User: This nanobody is designed against a DUF3168 domain-containing protein from Paracoccaceae.

Target: MSYQSAAALQAALFTQLSADAVLAALLPDGIFDAPPPGTPQGSYCVIGAESVIDRSDSSGPGAEHRVEFCVVSDASGFATAKAAAARISQILPDTQPALSTGRVVAIWFHEARARRLEGGAVRRIDLKFRIRIEG

Starting nanobody: EVQLVESGGGLVQPGGSLRLSCAASGSSFSISLLAWYRQAPGKGRELVAGIDSGGSAFYADSVKGRFTISRDNAKNTLYLQMNSLRPEDTAVYYCAFKVIDYRTLSTRFYWGQGTLVTVSS

Modelled complex:
């Protein structure tokens, strides 16, 4: 049960992020659920690593998914990367993606880490969210 | 395959106006965003304006109130009306649209060749 929802959740998160026009405009170099071949340049997001923790209780089965979003931008400073990360953080908690099995109960911001790459030319923000699924 | 062709660029004096057009042809998979970007010499590509499938438009702060994005779905054409042009608007303007590939769970933009806009006395 708990890991069975992982593939459906990732597809649903991709669909939610891809449907947002403001986020799409901030990330013209793509949104991906896995790193594409080669290194994209510009401003993009990869939906990345996931872990699943069994949170079943006396009321029934449940799981907590932790999903990472990697935002990368070569735009000047952190402005574009931060804007995209902020938009993702606005979209996700209000989202209830439809799943084939289980139900998303809530989505919470967990952690963000910002770092500079390529001598400061590229900005990267790693976001992690906690997602409670029941059923 | 999708092809985008921009037109309408040229030389214009400060305060003048231009209207850019972008004709799209080929199969359309899932068009959720049409947008104009621009790139000035020595700078990165920046968003100018976008319009979603429902017709909601949004603009970069630097052009808000001066530029208007619109689309004609019957003609598969995207427009950018540029008024009150300034020298800092000088750039190559690109139209773009977003494709969502549900098989690979990825998005990408398709880009036109660009049309040059020069704002100079």
């Amino acid at each position: 049960m708990s890991y069975q929802s992982a593939a459906a959740l990732q597809a649903a998160l991709f669909t939610q992020l891809s449907a947002d026009a403001v986020l799409a405009a901030l990330l013209p170099d793509g949104i991906f659920d896995a790193p594409p071949p080669g290194t994209p340049q510009g401003s993009y997001c990869v939906i990345g690593a996931e872990s699943v923790i069994d949170r079943s209780d006396s009321s029934g089965p449940g799981a907590e998914h932790r999903v990472e979003f990697c935002v990368v931008s070569d735009a000047s400073g952190f402005a574009t990367a931060k804007a995209a990360a902020a938009r993702i953080s606005q979209i996700l908690p209000d989202t209830q993606p439809a799943l084939s099995t289980g139900r998303v109960v809530a989505i919470w911001f967990h952690e963000a880490r910002a770092r500079r790459l390529e001598g400061g030319a590229v900005r990267r923000i790693d976001l992690k969210f906690r997602i409670r699924i029941e059923g | 395959e999708v092809q985008l062709v921009e037109s309408g660029g040229g030389l214009v004096q400060p305060g003048g106006s231009l209207r850019l057009s972008c004709a799209a042809s080929g199969s359309s998979f899932s068009i959720s965003l049409l947008a104009w970007y621009r790139q000035a010499p020595g700078k990165g590509r920046e968003l100018v304006a976008g319009i979603d499938s429902g017709g909601s438009a949004f603009y970069a702060d630097s052009v808000k109130g001066r530029f208007t994005i619109s689309r004609d779905n019957a003609k598969n054409t995207l427009y950018l009306q540029m008024n009150s042009l300034r020298p800092e608007d000088t750039a190559v303007y690109y139209c773009a649209f977003k494709v969502i590939d549900y098989r690979t769970l990825s998005t990408r933009f398709y880009w036109g060749q660009g049309t040059l806009v020069t704002v100079s006395s």

How does it sit, numbering each chain sequentially rather than by an antibody scheme?

Reply: All structures and binding effects here are computed, not measured. The binder covers a helical stretch of the target and the following loop. Binder L33, L47 and F58 gather around target A21, A24 and A25. Framework Y37 hydrogen-bonds to the target's A25 backbone and, with W111, rests against target P28. CDR3 reaches across target F14 and S18, and pairs backbone to backbone with target I31 and D33. Each step mutates the template, the best binder so far.

User: Binder F58, in CDR2, touches target A21 and A25, while F109, in CDR3, touches target A24 and P28. Does F58→Y + F109→L leave binding unchanged?

Reply: No, predicted binding goes down. No reliable pose emerges, so contacts cannot explain the drop, and neither mutation can be singled out.

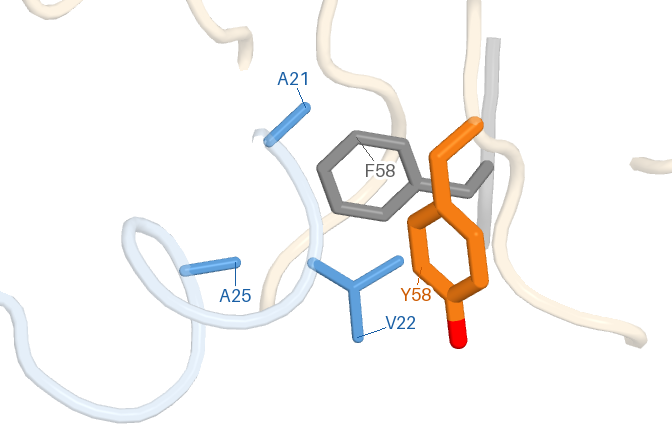
F58→Y near target A21, V22 and A25, with the old side chain gray, the new one orange and target residues blue. These views use one predicted model apiece and draw its polar contacts as dashes; only those that persist from model to model count as bonds in the text.

User: Does F109→I alone, at that contact with target A24 and P28, improve affinity?

Reply: No, predicted affinity drops, and the pose is again uncertain. A branched side chain may be a poor substitute for a flat ring against proline.

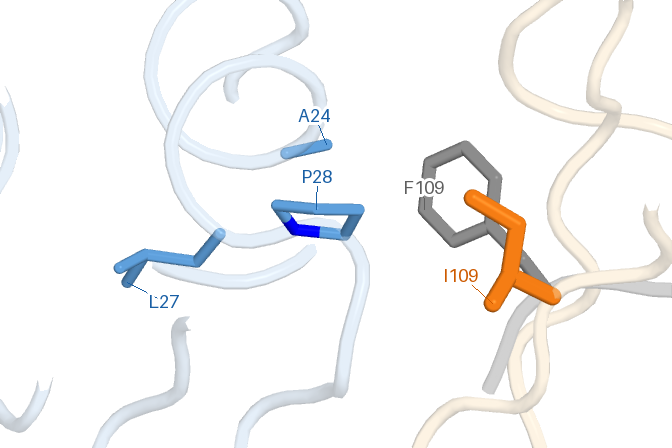
F109→I with target A24, L27 and P28.

User: Binder L33, in CDR1, lies against target A24 and A25. Would L33→F be a step backward?

Reply: No, a predicted step forward. F33 keeps those contacts and adds target A21. Alanines leave room on a helix surface, which the larger ring probably fills. L33→F enters the template.

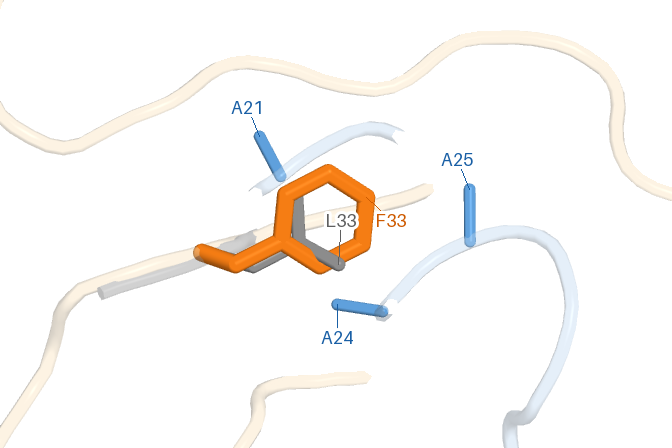
L33→F with target A21, A24 and A25.

User: Binder K98, in CDR3, hydrogen-bonds to the target's S18 backbone and touches A24. Should K98→Y be considered a gain-of-binding variant?

Reply: Yes, the predicted gain is large. Y98 preserves both interactions, and binder F58 now also reaches target V22. Tyrosine likely offers the hydrogen bond from a stiffer side chain, with no charge to bury. The template now carries F33 and Y98.

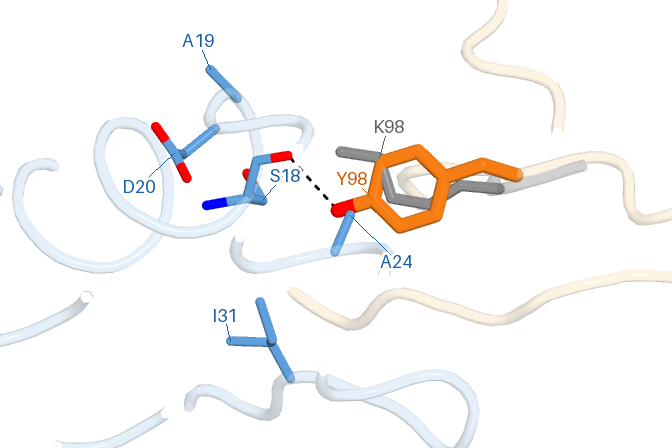
K98→Y with target S18, A24 and I31.

User: Binder F33 covers target A21, A24 and A25, and F58 covers A21, V22 and A25. What would you expect from F33→G + F58→L?

Reply: Expect much weaker binding. G33 makes no lasting contact, L58 only grazes target A21, and binder Y37 comes off target P28. Removing both rings probably leaves the helix poorly covered, though their shares cannot be separated.

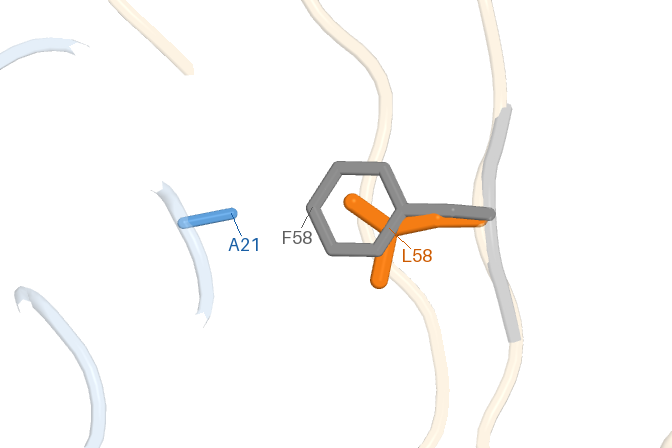
F58→L near target A21, with the old binder laid onto the new pose.

User: Binder Y98 bonds to the target's S18 backbone and touches A24, and S106, in CDR3, touches target F32. Is Y98→F + S106→M predicted to improve on the template?

Reply: No, a step backward. M106 still meets target F32 and F98 still meets A24, but the hydrogen bond disappears, as does a contact between binder T107 and target S18. The missing hydroxyl is a suspect, though this pair cannot establish that.

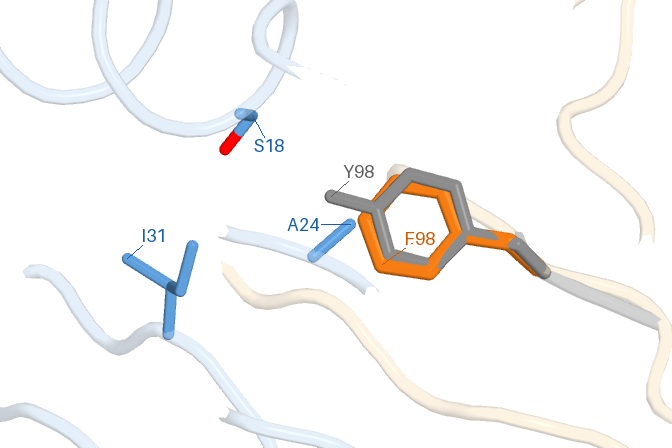
Y98→F with target S18, A24 and I31.

User: Does Y98→F alone, at the same contacts with target S18 and A24, leave binding unchanged?

Reply: No, predicted binding falls sharply. F98 stays on target A24, but the hydrogen bond is lost and binder T107 again leaves target S18. Only the hydroxyl has been removed, so its bond to the backbone looks like an anchor.

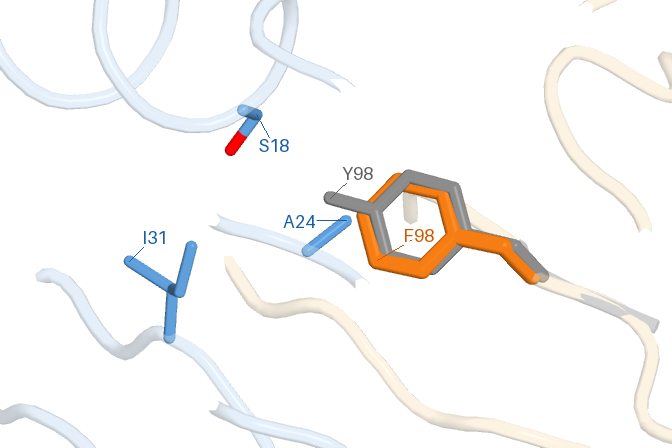
Y98→F alone, with target S18, A24 and I31.

User: Binder F58 rests on target A21, V22 and A25. Does F58→G improve affinity?

Reply: No, modelled affinity drops. Glycine has no steady hold on the target, and binder F33 loses target A24. The ring at 58 seems both to cover the helix and to help seat its neighbor.

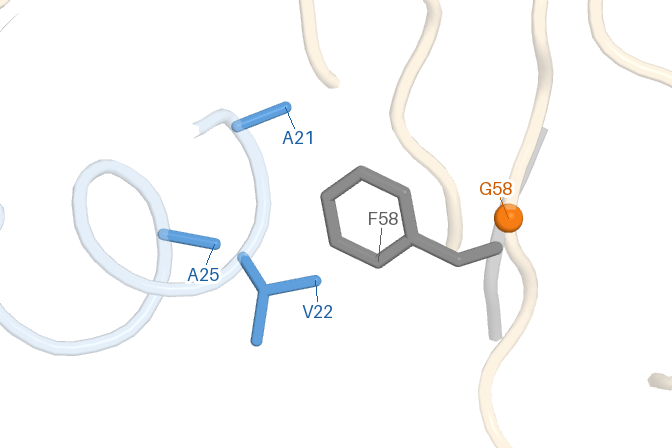
F58→G with target A21, V22 and A25.

User: Binder I100, in CDR3, sits against target F14 and S18. Would I100→L be a step backward?

Reply: Yes, predicted binding worsens greatly. L100 touches the same residues, yet binder Y98 loses its bond to target S18, and binder Y37 and W111 both leave target P28. Isoleucine branches closer to the backbone than leucine, and that shape may keep the surrounding interface aligned.

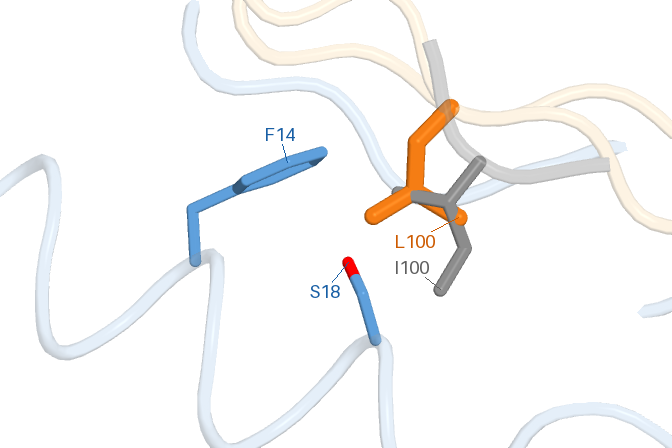
I100→L with target F14 and S18.

User: Binder S106 touches target F32. Its neighbor T107 touches target F14 and S18, and bonds to the I31 backbone through both main chain and side chain. Should S106→L + T107→M be considered a gain-of-binding variant?

Reply: No, it is predicted to lose binding. The pose shifts: L106 merely brushes target F14, while M107 lies against F14, S18, A24 and I31 without the hydrogen bonds. Binder L105 loses its backbone bond to target D33, and F33 leaves target A24. New contacts, including a bond from binder E46 to target S76, apparently do not repay the lost loop pairing. Either mutation could be responsible.

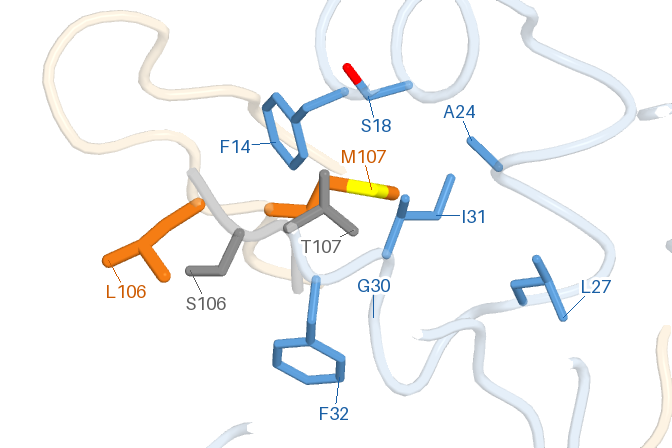
S106→L + T107→M with target F14, S18, A24, I31 and F32.

User: Binder L105, in CDR3, touches target A11, F14 and D33, and pairs with the D33 backbone. What would you expect from L105→T?

Reply: Expect roughly unchanged binding. T105 gives up target A11 but keeps the rest, suggesting that the backbone bond matters more than leucine's reach. The template retains L105.

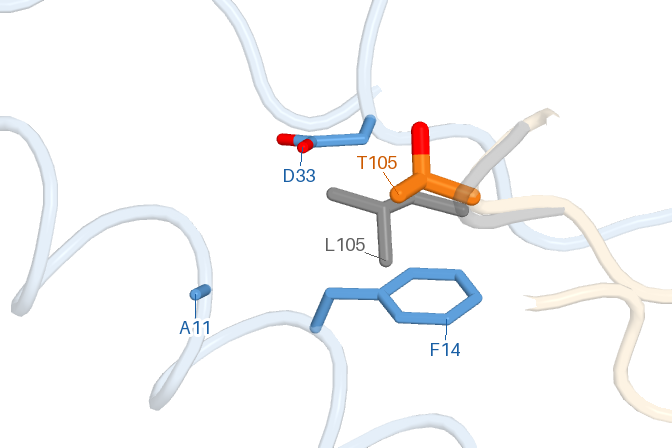
L105→T with target A11, F14 and D33.

User: Binder F109 lies on target A24 and P28. Is F109→K predicted to improve on the template?

Reply: No, a large step backward. There is no trustworthy pose to inspect, but a flexible, charged side chain plausibly suits this nonpolar patch badly.

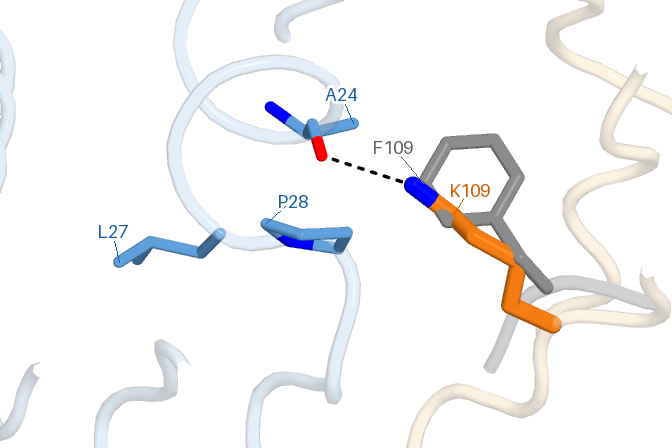
F109→K with target A24, L27 and P28.

User: Does F109→P, replacing the same ring on target A24 and P28, leave binding unchanged?

Reply: No, predicted binding goes far down. P109 touches target D29 instead, and binder Y98 bonds to the target's P28 backbone. On the helix, binder F33 and Y37 lose their hold on target A25, and F58 loses V22. Proline removes the aromatic face and constrains the backbone, which probably unseats the binder.

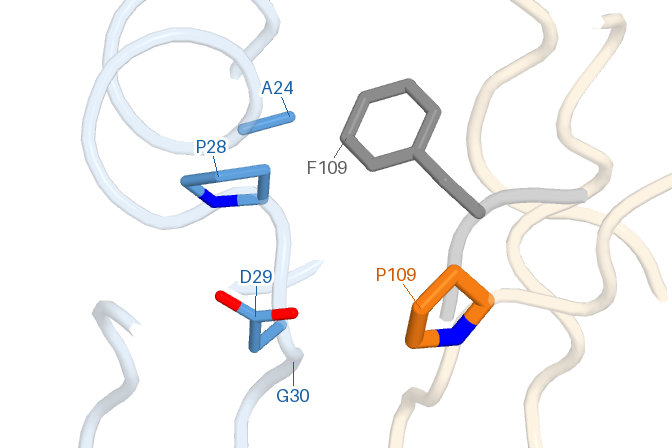
F109→P with target A24, P28, D29 and G30.

User: Binder F58 covers target A21, V22 and A25, while Y102, in CDR3, only grazes target T15. Does F58→Y + Y102→N improve affinity?

Reply: No, predicted affinity drops. Y58 retains only target A21, and N102 scarcely reaches target F14. An added hydroxyl may fit poorly on this nonpolar part of the helix, but F58→Y has not been isolated.

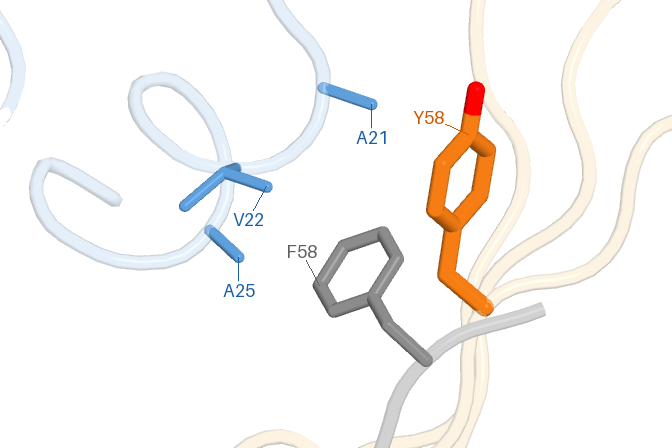
F58→Y with target A21, V22 and A25.

User: Binder Y98 links to the target's S18 backbone and rests on A24. Would Y98→S be a step backward?

Reply: Yes, predicted binding worsens greatly. S98 makes no bond to target S18 and hardly reaches A24, and binder Y37 loses target P28. A hydroxyl apparently helps only on a side chain long enough to deliver it.

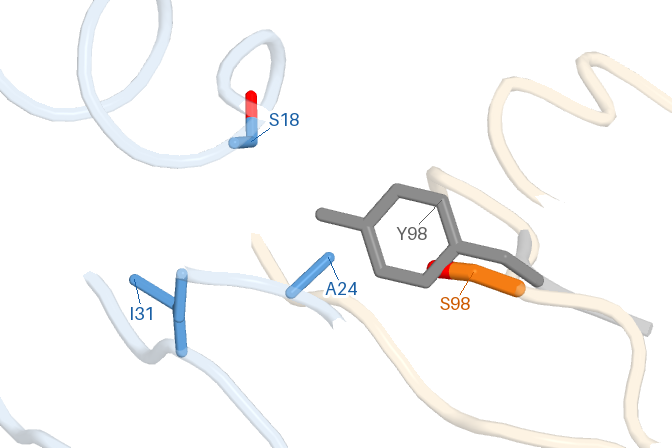
Y98→S with target S18, A24 and I31.

User: Binder T107 touches target F14 and S18 and hydrogen-bonds to the I31 backbone. Should T107→A be considered a gain-of-binding variant?

Reply: No, it loses binding in the prediction. A107 keeps target F14 and the main-chain pairing with I31, but loses S18 and the side-chain bond. Binder F109 gains a backbone bond to target P28, while Y98 loses its bond to target S18 and F33 leaves target A25. Threonine likely fastens the loop and steadies its neighbors.

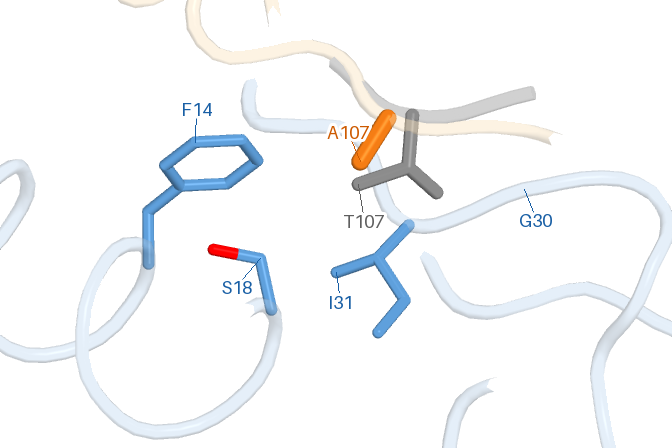
T107→A with target F14, S18, G30 and I31.

User: Binder Y102 brushes target T15, and F109 lies on target A24 and P28. What would you expect from Y102→S + F109→P?

Reply: Expect much weaker binding. S102 has no stable contact, P109 again meets target D29, and binder Y98 engages target P28. Binder F33, Y37 and F58 all lose their grip on target A25. This resembles F109→P alone, so the proline is probably enough to explain it.

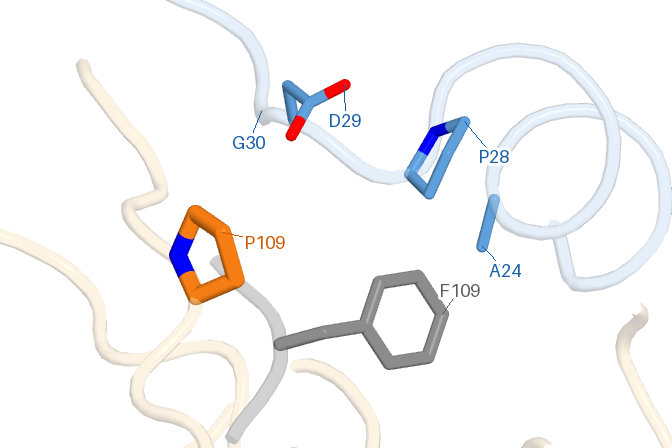
F109→P with target A24, P28, D29 and G30.

User: Binder F33 covers target A21, A24 and A25, and Y102 lightly touches target T15. Is F33→H + Y102→F predicted to improve on the template?

Reply: Yes, an improvement, and both mutations are kept. H33 gives up target A24 and A25 but stays on A21 and hydrogen-bonds to the A19 backbone. F102 settles against target F14, and binder F109 extends to target A25. A polar ring finding a backbone partner and a nonpolar ring meeting phenylalanine could each help, so neither gets sole credit.

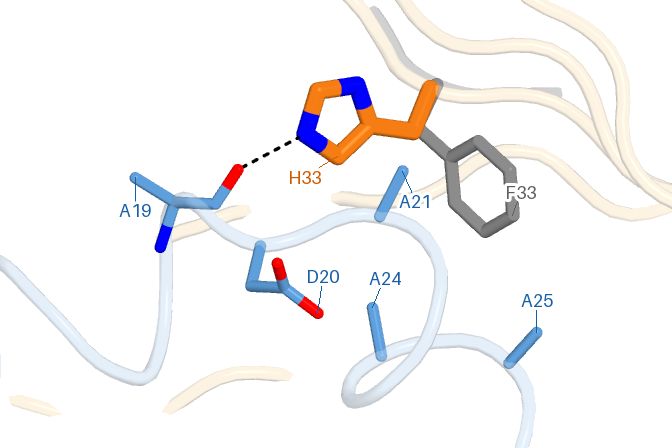
F33→H with target A19, A21, A24 and A25.

User: Which design is best overall?

Reply: That template, which differs from the start by L33→H + K98→Y + Y102→F. Its predicted binding is far better than the starting design's, with a confidently modelled interface.

Final nanobody: EVQLVESGGGLVQPGGSLRLSCAASGSSFSISHLAWYRQAPGKGRELVAGIDSGGSAFYADSVKGRFTISRDNAKNTLYLQMNSLRPEDTAVYYCAFYVIDFRTLSTRFYWGQGTLVTVSS

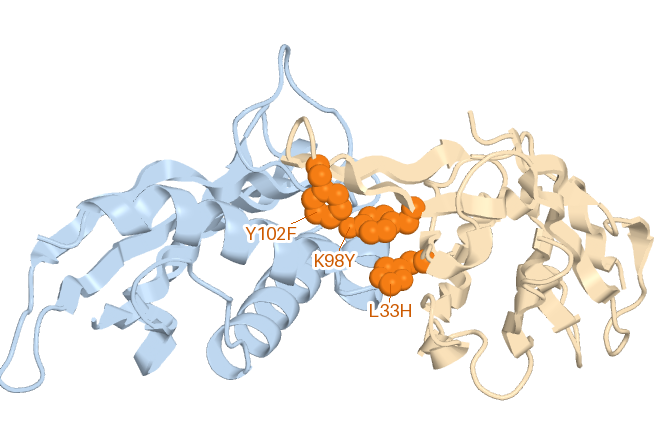
The whole final complex, target pale blue and binder pale orange, with side chains that differ from the start as orange spheres.

User: What does this target want from a binder?

Reply: The predictions favor rings over its alanine-rich helix, together with hydrogen bonds to its backbone. At binder position 98 they favor tyrosine, which has both the reach and the hydroxyl for target S18. They favor phenylalanine at 58, over target A21, V22 and A25, and at 109, against target A24 and P28, with framework Y37, L47 and W111 completing that surface. Position 33 does best with a ring: phenylalanine, or histidine when accompanied by F102.

Near target F14, they favor isoleucine at binder 100 and threonine at 107, with the backbone pairing to target I31 and D33 intact. Binder 105 tolerates leucine or threonine.

They disfavor phenylalanine or serine at 98, glycine at 58, leucine at 100, alanine at 107, and every replacement tried at 109, especially lysine and proline. Enlarging 106 and 107 together also fares poorly, a sign that new contacts may not make up for broken backbone bonds.